How does a small antibody domain hold on to a surface that is both greasy and charged? On this target, an orphan protein from Pseudoalteromonas, the site is built from helices and loops where leucine, isoleucine and valine lie among arginine and lysine. A binder has to cover the hydrocarbon while leaving each charge either a partner or access to water.

The target sequence: MTDNFKILDDLTKEINEGAGYHNLPIELLMTPDFIKTHSCFTDFECLLLSSRLKDKYTTNSDLYSSAEWDLFISKNTNVNSWRELRIKAAIIYVKSRLPHQL

The starting binder, a nanobody (VHH): QVQLVESGGGMVQPGGSLRLSCAASGFTFSRYYMSWVRRAPGKGPEWVSYILPEPDISDYADSVKGRFTISRDNAKNTLYLQMNSLKPEDTALYYCAREKRIGPPKPTWIWGQGTQVTVSS

The two are predicted to dock like this:
């Protein structure tokens, strides 16, 4: 009984996990280790909440595209802009995913 | 429905140049980092280059650095590889690649059919 349901459940999880392949979500890029390396905060949620900007915007997308967020990042991290922070995180992510052996 | 179609390969002499293209469809191309990978005869796949959604951010394997240039046109959903100063050891089937899914355990990739590059005198 459980073997058939486990097979279906595993397939459903695999499809759902594939849903994230379309982009590099902020949560995937902004790991605790990355945030600790580039700021005094322990993780991205702490950085975000410390800005006191989350409640000013309807969506996180609106927040992250704002000049207020960009300025906060420049003042509270070791990089000069939100774009630079995202790019540094993306490079680390990509390098960890490349085929290491050929 | 994700599709990657490579083209532009061919036979060239050592020192020659080729430009590869990869037409992408079935996904939001501009949101993905993309890679070129090659497979030489009798060898496993070798990573060649990657480029971020930000087209000015890219990197190369040491074996091709300075000779190859990766680029992308996000408006045309197309990835490119300009190959200059080609050597016989660049002979391979070249694939455009996209990560299939995000997260652990290890990455899996979506590949095109590949385009053959042959460098011989």

Residues are numbered sequentially along each chain, not by an antibody scheme, and the nanobody's binding loops are CDR1, CDR2 and CDR3. Every structure and outcome here comes from computer prediction, not from measurement. Each mutant is made from, and compared with, the best design so far, called the reference.

## Mutant 1: Arg101

Problem: In the binder's CDR3, Arg101 makes a backbone hydrogen bond to the target's Arg97. What happens with aspartate in place of Arg101?

Solution: Computed binding goes up, and this mutant becomes the reference. Asp101 only grazes Arg97, and the binder shifts. Its Arg31 gains contact with target His22, while Tyr33 leaves target Tyr93, Leu52 leaves target Ala90, and Glu99 loses its hydrogen bond to Tyr93. These contacts do not explain the gain, but a negative charge may suit this arginine-rich site better than a positive one.

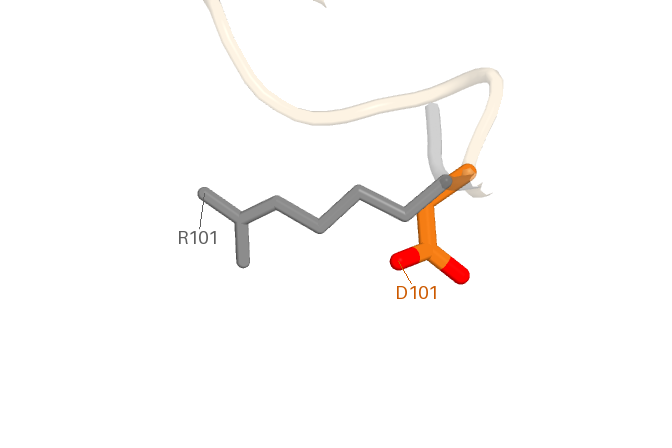
Aspartate (orange) in place of Arg101 (gray), with the old binder laid onto the new pose and no target residue (blue in close-ups) near enough to draw. Only one of the repeated predictions is pictured each time, with dashes for its possible hydrogen bonds; the text goes by what most predictions agree on, which may be fewer bonds.

## Mutant 2: Tyr50

Problem: Tyr50 of CDR2 rests against the target's Val94 and Leu98. How does methionine fare in its place?

Solution: It underperforms in silico. Met50 keeps Val94 and reaches target Ile91 but gives up Leu98. A flexible chain probably covers this hydrophobic patch less well than a broad ring.

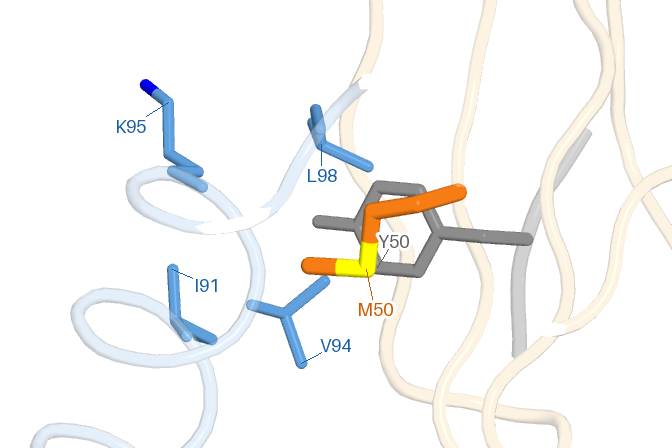
Methionine in place of Tyr50, with target Ile91, Val94, Lys95 and Leu98.

## Mutant 3: Ile102

Problem: In the reference, Ile102 of CDR3 touches target Leu24 and Tyr93. What does the smaller, more polar threonine do there?

Solution: Computed binding holds steady, so the reference stays. In a shifted pose, Thr102 still meets Leu24 and makes a backbone hydrogen bond to Tyr93, which may offset the lost hydrophobic contact.

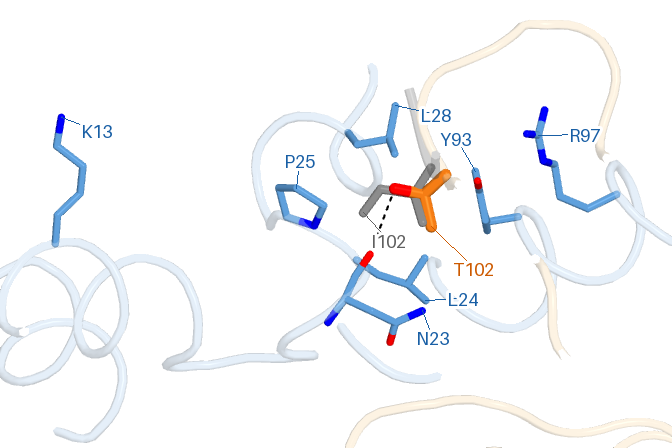
Threonine in place of Ile102, with nearby target residues including Leu24 and Tyr93.

## Mutant 4: Tyr32

Problem: Tyr32 of CDR1 has no consistent target contact in the reference. What follows from arginine in place of Tyr32?

Solution: The swap is predicted to be harmless but no help, and is not kept. Arg32 brushes target Asn23, and binder Arg31 loses touch with target His22. Neither side chain at position 32 seems to contribute much.

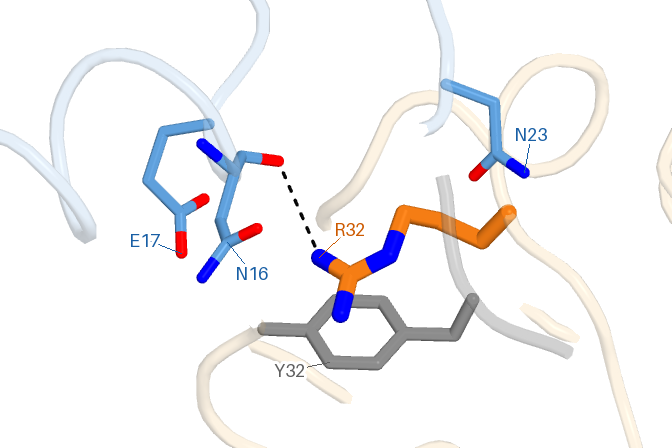
Arginine in place of Tyr32, with target Asn16, Glu17 and Asn23.

## Mutant 5: Arg31

Problem: Arg31 of CDR1 hydrogen-bonds to the backbone of target Asn16 and lies against Asn16, Tyr21 and His22. How does reversing its charge with aspartate play out?

Solution: Mutant and reference come out about level in silico, and arginine stays. The binder shifts, leaving Asp31 in faint contact with target Asn23. The arginine's contacts are apparently worth less than they look.

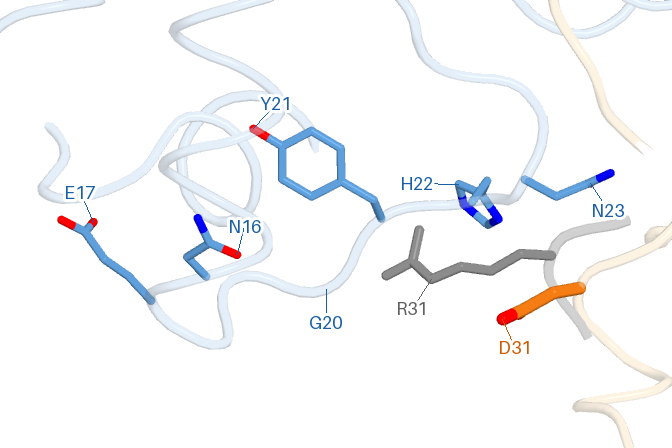
Aspartate in place of Arg31, with target residues including Asn16, Tyr21, His22 and Asn23.

## Mutant 6: Arg31

Problem: Glutamate carries the same charge as aspartate on a longer arm. What does it do in place of Arg31, beside target Asn16, Tyr21 and His22?

Solution: Computed binding again hardly changes, and the swap is set aside. Glu31 only skims target Asn23. As the pose moves, binder Tyr33 meets target Leu24 and framework Trp47 meets target Leu102, perhaps compensating for the lost contacts.

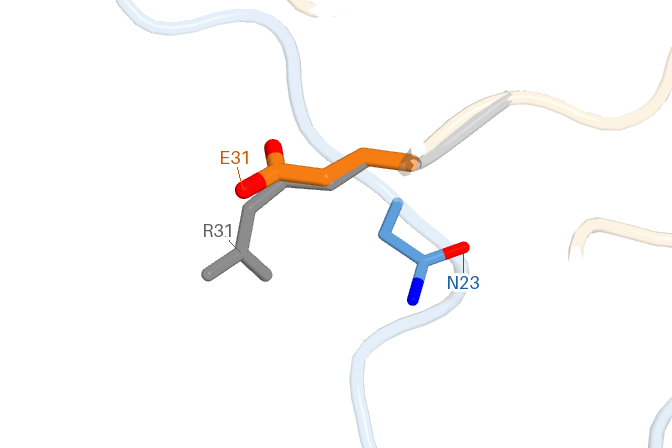
Glutamate in place of Arg31 near target Asn23, with the old binder laid onto the new pose.

## Mutant 7: Tyr33

Problem: Tyr33 of CDR1 sits on the target's hydrophobic Val94. How does leucine, whose side chain is all hydrocarbon, compare?

Solution: Computed binding goes down sharply, and tyrosine is retained. The mutant cannot be placed reliably on the target, so there are no new contacts to read. Hydrophobicity alone seems insufficient here, and the ring's reach or flat shape may be what matters.

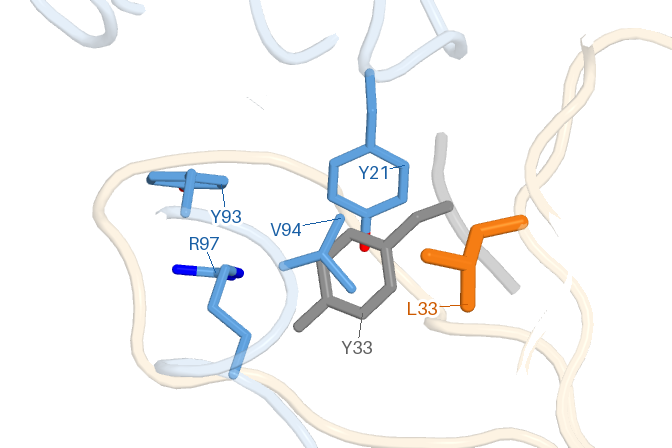
Leucine in place of Tyr33, with target Tyr21, Tyr93, Val94 and Arg97.

## Mutant 8: Arg31

Problem: The binder's Arg31 still contacts target Asn16, Tyr21 and His22. What about an uncharged ring, tyrosine, in its place?

Solution: The predicted effect is neutral, and the reference stands. Tyr31 makes only glancing contact with target Asn16, His22 and Asn23. With basic, acidic and aromatic residues all performing alike, position 31 probably lies on a tolerant rim.

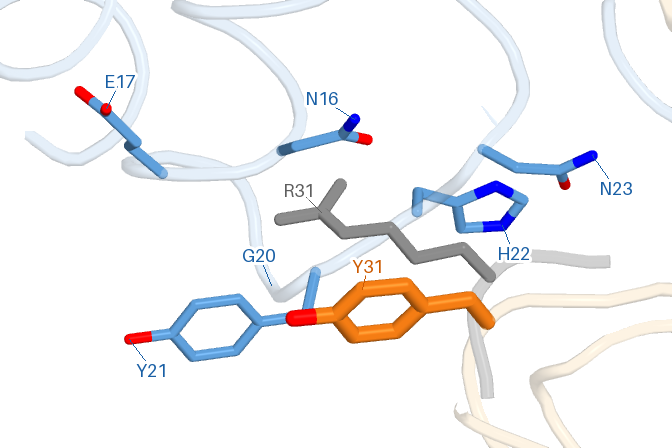
Tyrosine in place of Arg31, with target residues including Asn16, His22 and Asn23.

## Mutant 9: Pro107

Problem: Pro107 of CDR3 leans on target Arg97. What is the effect of tyrosine in place of Pro107?

Solution: This swap is predicted to be harmful and is dropped. Tyr107 still touches Arg97, but the pose changes and binder Pro104 loses its backbone hydrogen bond to that arginine. Binder Tyr32 gains contact with target Tyr21, and Glu99 regains its hydrogen bond to target Tyr93. The loss despite these additions suggests that compact, rigid proline helps shape the loop around Arg97.

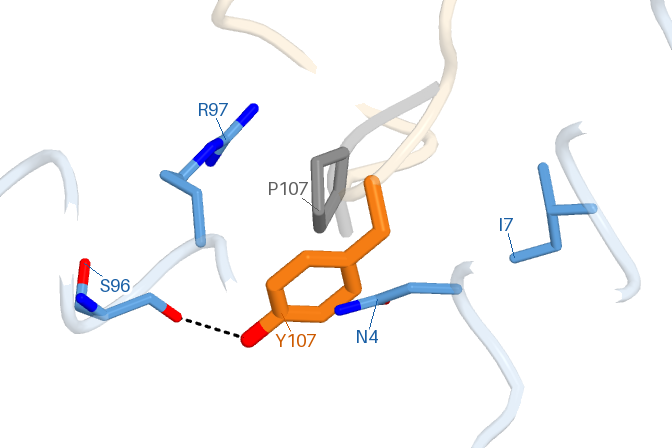
Tyrosine in place of Pro107 near target Asn4, Ile7, Ser96 and Arg97, with the old binder laid onto the new pose.

## Mutant 10: Pro53

Problem: Pro53 of CDR2 lies against target His22. How does the design respond to arginine there?

Solution: It underperforms badly in silico, with no dependable pose, so proline stays. Proline may set the turn of CDR2, or a long cation may fit poorly at this site; this mutant cannot separate the two explanations.

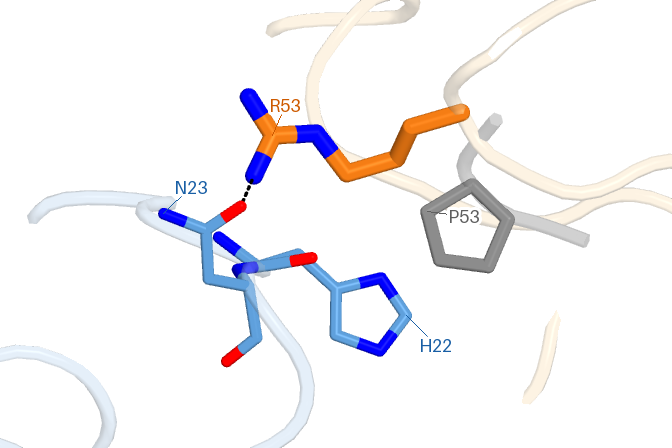
Arginine in place of Pro53, with target His22 and Asn23.

## Mutant 11: Ile57

Problem: Ile57 of CDR2 contacts Ile87 and Ile91 on a target helix. What comes of the larger tyrosine in its place?

Solution: Computed binding goes down, leaving the reference unchanged. Tyr57 touches only Ile91, and binder Glu54 also loses contact with Ile87. A branched aliphatic side chain probably nests between these isoleucines better than a ring does.

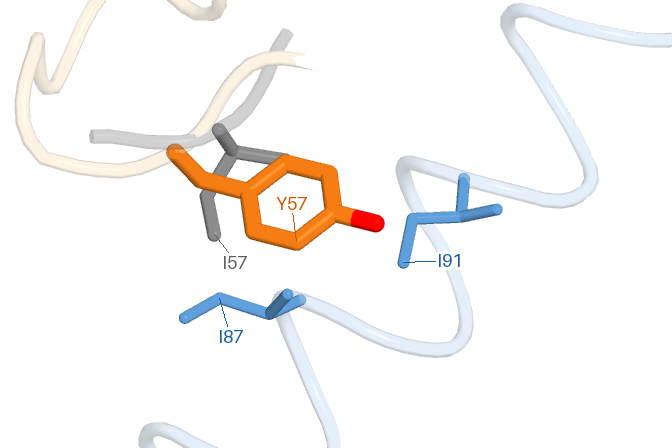
Tyrosine in place of Ile57, with target Ile87 and Ile91.

## Mutant 12: Pro105

Problem: Pro105 of CDR3 makes a backbone hydrogen bond to target Arg97. What does glutamate in place of Pro105 bring?

Solution: Predicted binding is much the same, and the swap is not adopted. Glu105 keeps the backbone bond but forms no salt bridge. Another backbone bond to Arg97 passes from binder Pro104 to Gly103, and Glu99 hydrogen-bonds to target Tyr93. Position 105 seems to work mainly through its backbone.

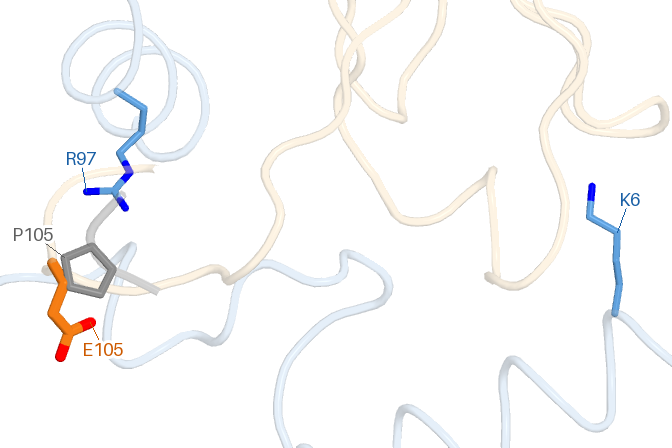
Glutamate in place of Pro105, with target Lys6 and Arg97.

## Mutant 13: Glu99

Problem: Glu99 of CDR3 lies along target Arg97 and forms a salt bridge with it. Aromatic rings can also pair with arginine, so how does tyrosine do here?

Solution: The swap is predicted to be very harmful and is discarded. No trustworthy pose emerges. The likeliest cause is the loss of Arg97's charge partner, though the ring's bulk may add to the damage.

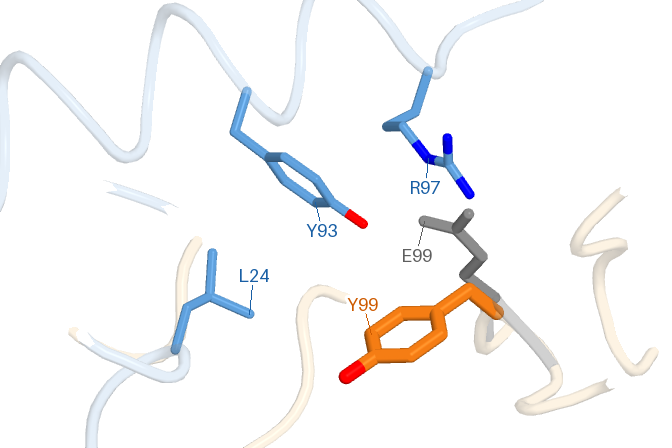
Tyrosine in place of Glu99, laid onto the earlier design's pose, with target Leu24, Tyr93 and Arg97.

## Mutant 14: Pro104

Problem: Pro104 of CDR3 hydrogen-bonds through its backbone to target Arg97. What happens with alanine in place of Pro104?

Solution: The mutant outperforms the reference in silico and replaces it, carrying Asp101 and Ala104 forward. Ala104 keeps the backbone bond, and binder Glu99 regains its hydrogen bond to target Tyr93. That bond also appears in mutants 9 and 12 without a net gain, so it is unlikely to be the whole reason. Removing the proline ring may let the loop settle more comfortably.

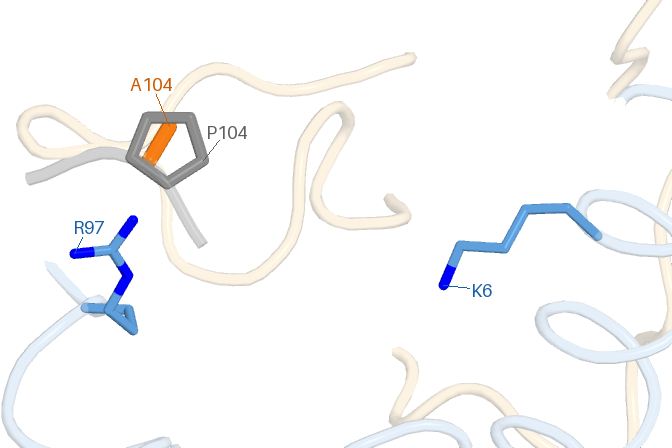
Alanine in place of Pro104, with target Lys6 and Arg97.

## Mutant 15: Tyr33

Problem: In the new reference, binder Tyr33 still rests on target Val94. How does tryptophan in place of Tyr33 fare?

Solution: It roughly ties in silico, so tyrosine stays. Trp33 spreads over target Val94, Arg97 and Leu98, while binder Glu54 meets target His22 and Glu99 presses on target Tyr93. The wider contact brings no predicted advantage, suggesting that either aromatic side chain supplies what this position needs.

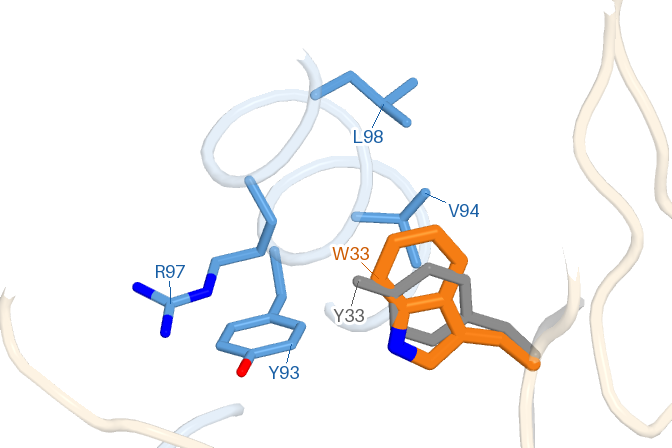
Tryptophan in place of Tyr33, with target Tyr93, Val94, Arg97 and Leu98.

## Mutant 16: Glu54

Problem: Glu54 of CDR2 forms a salt bridge with target Arg86 and touches Ile87. What does aspartate, one carbon shorter, do in its place?

Solution: The swap is predicted to be helpful, and Asp54 joins Asp101 and Ala104 in the reference. Its salt bridge is with target Arg83 instead, and it makes a backbone hydrogen bond to target Tyr21, which binder Leu52 now touches too. The shorter acid probably lets CDR2 sit closer to that target loop while still pairing with an arginine.

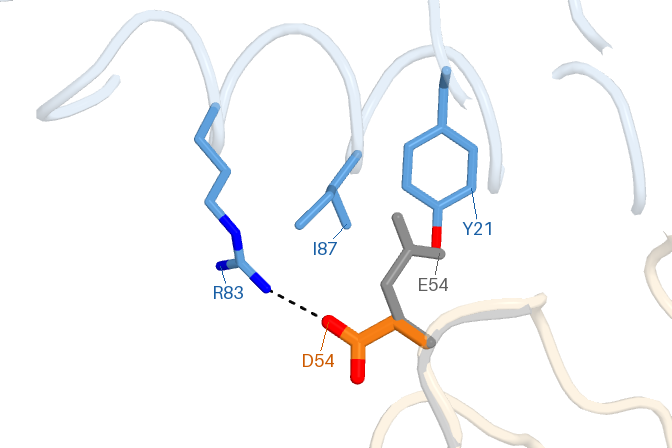
Aspartate in place of Glu54 near target Tyr21, Arg83 and Ile87, with the old binder laid onto the new pose.

## Mutant 17: Tyr33

Problem: Binder Tyr33 remains against target Val94. What is the result of isoleucine, branched like valine, in its place?

Solution: Computed binding falls steeply, no pose is reliable, and the swap is rejected. Isoleucine behaves like leucine while tryptophan matches tyrosine, which points to a need for an aromatic ring.

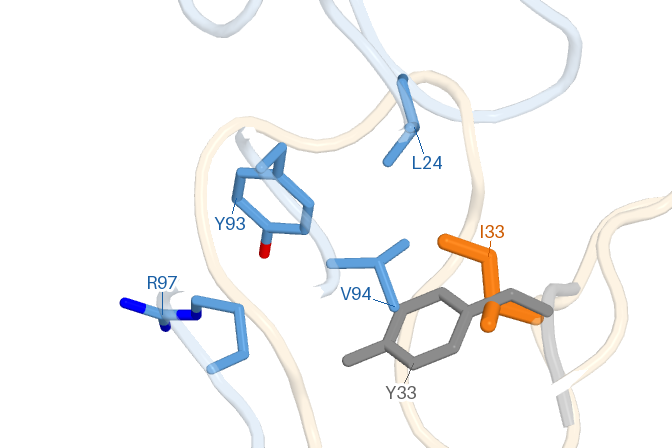
Isoleucine in place of Tyr33, laid onto the earlier design's pose, with target Leu24, Tyr93, Val94 and Arg97.

## What the target wants

The best design is mutant 16, with aspartate in place of Glu54, aspartate in place of Arg101 and alanine in place of Pro104. It far outperforms the starting nanobody in silico, and its interface is predicted with confidence.

Its sequence: QVQLVESGGGMVQPGGSLRLSCAASGFTFSRYYMSWVRRAPGKGPEWVSYILPDPDISDYADSVKGRFTISRDNAKNTLYLQMNSLKPEDTALYYCAREKDIGAPKPTWIWGQGTQVTVSS

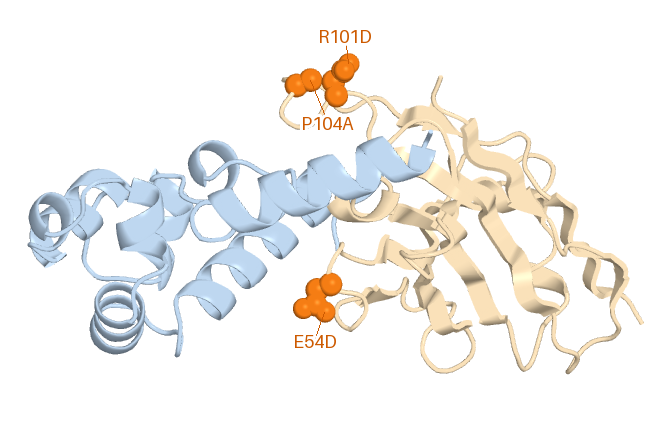
The final complex, with the target pale blue, the binder pale orange and the side chains that differ from the start as orange spheres.

The predictions favor a binder that covers the target's hydrophobic helix face with side chains of particular shapes. That means an aromatic ring at position 33 on target Val94, tyrosine at 50 across target Val94, Lys95 and Leu98, and isoleucine at 57 against target Ile87 and Ile91. The binder's Trp47 and Trp109 also cover Leu98 in the final model, though no swap tests them.

Around this patch, the predictions favor acids. Binder Glu99 pairs with target Arg97, the short Asp54 with target Arg83, and the untested Asp59 with target Lys95, while aspartate is preferred to arginine at 101 even without a salt bridge. Loop residues have to be judged individually: the models prefer proline at 53 and 107 but alanine at 104, whose backbone holds Arg97.

Binder positions 31, 32, 102 and 105 tolerate the swaps tried but gain nothing from them. The predictions argue most strongly against leucine or isoleucine at 33, arginine at 53 and tyrosine in place of the acid at 99, and they also disfavor methionine at 50 and a bulky tyrosine at 57 or 107.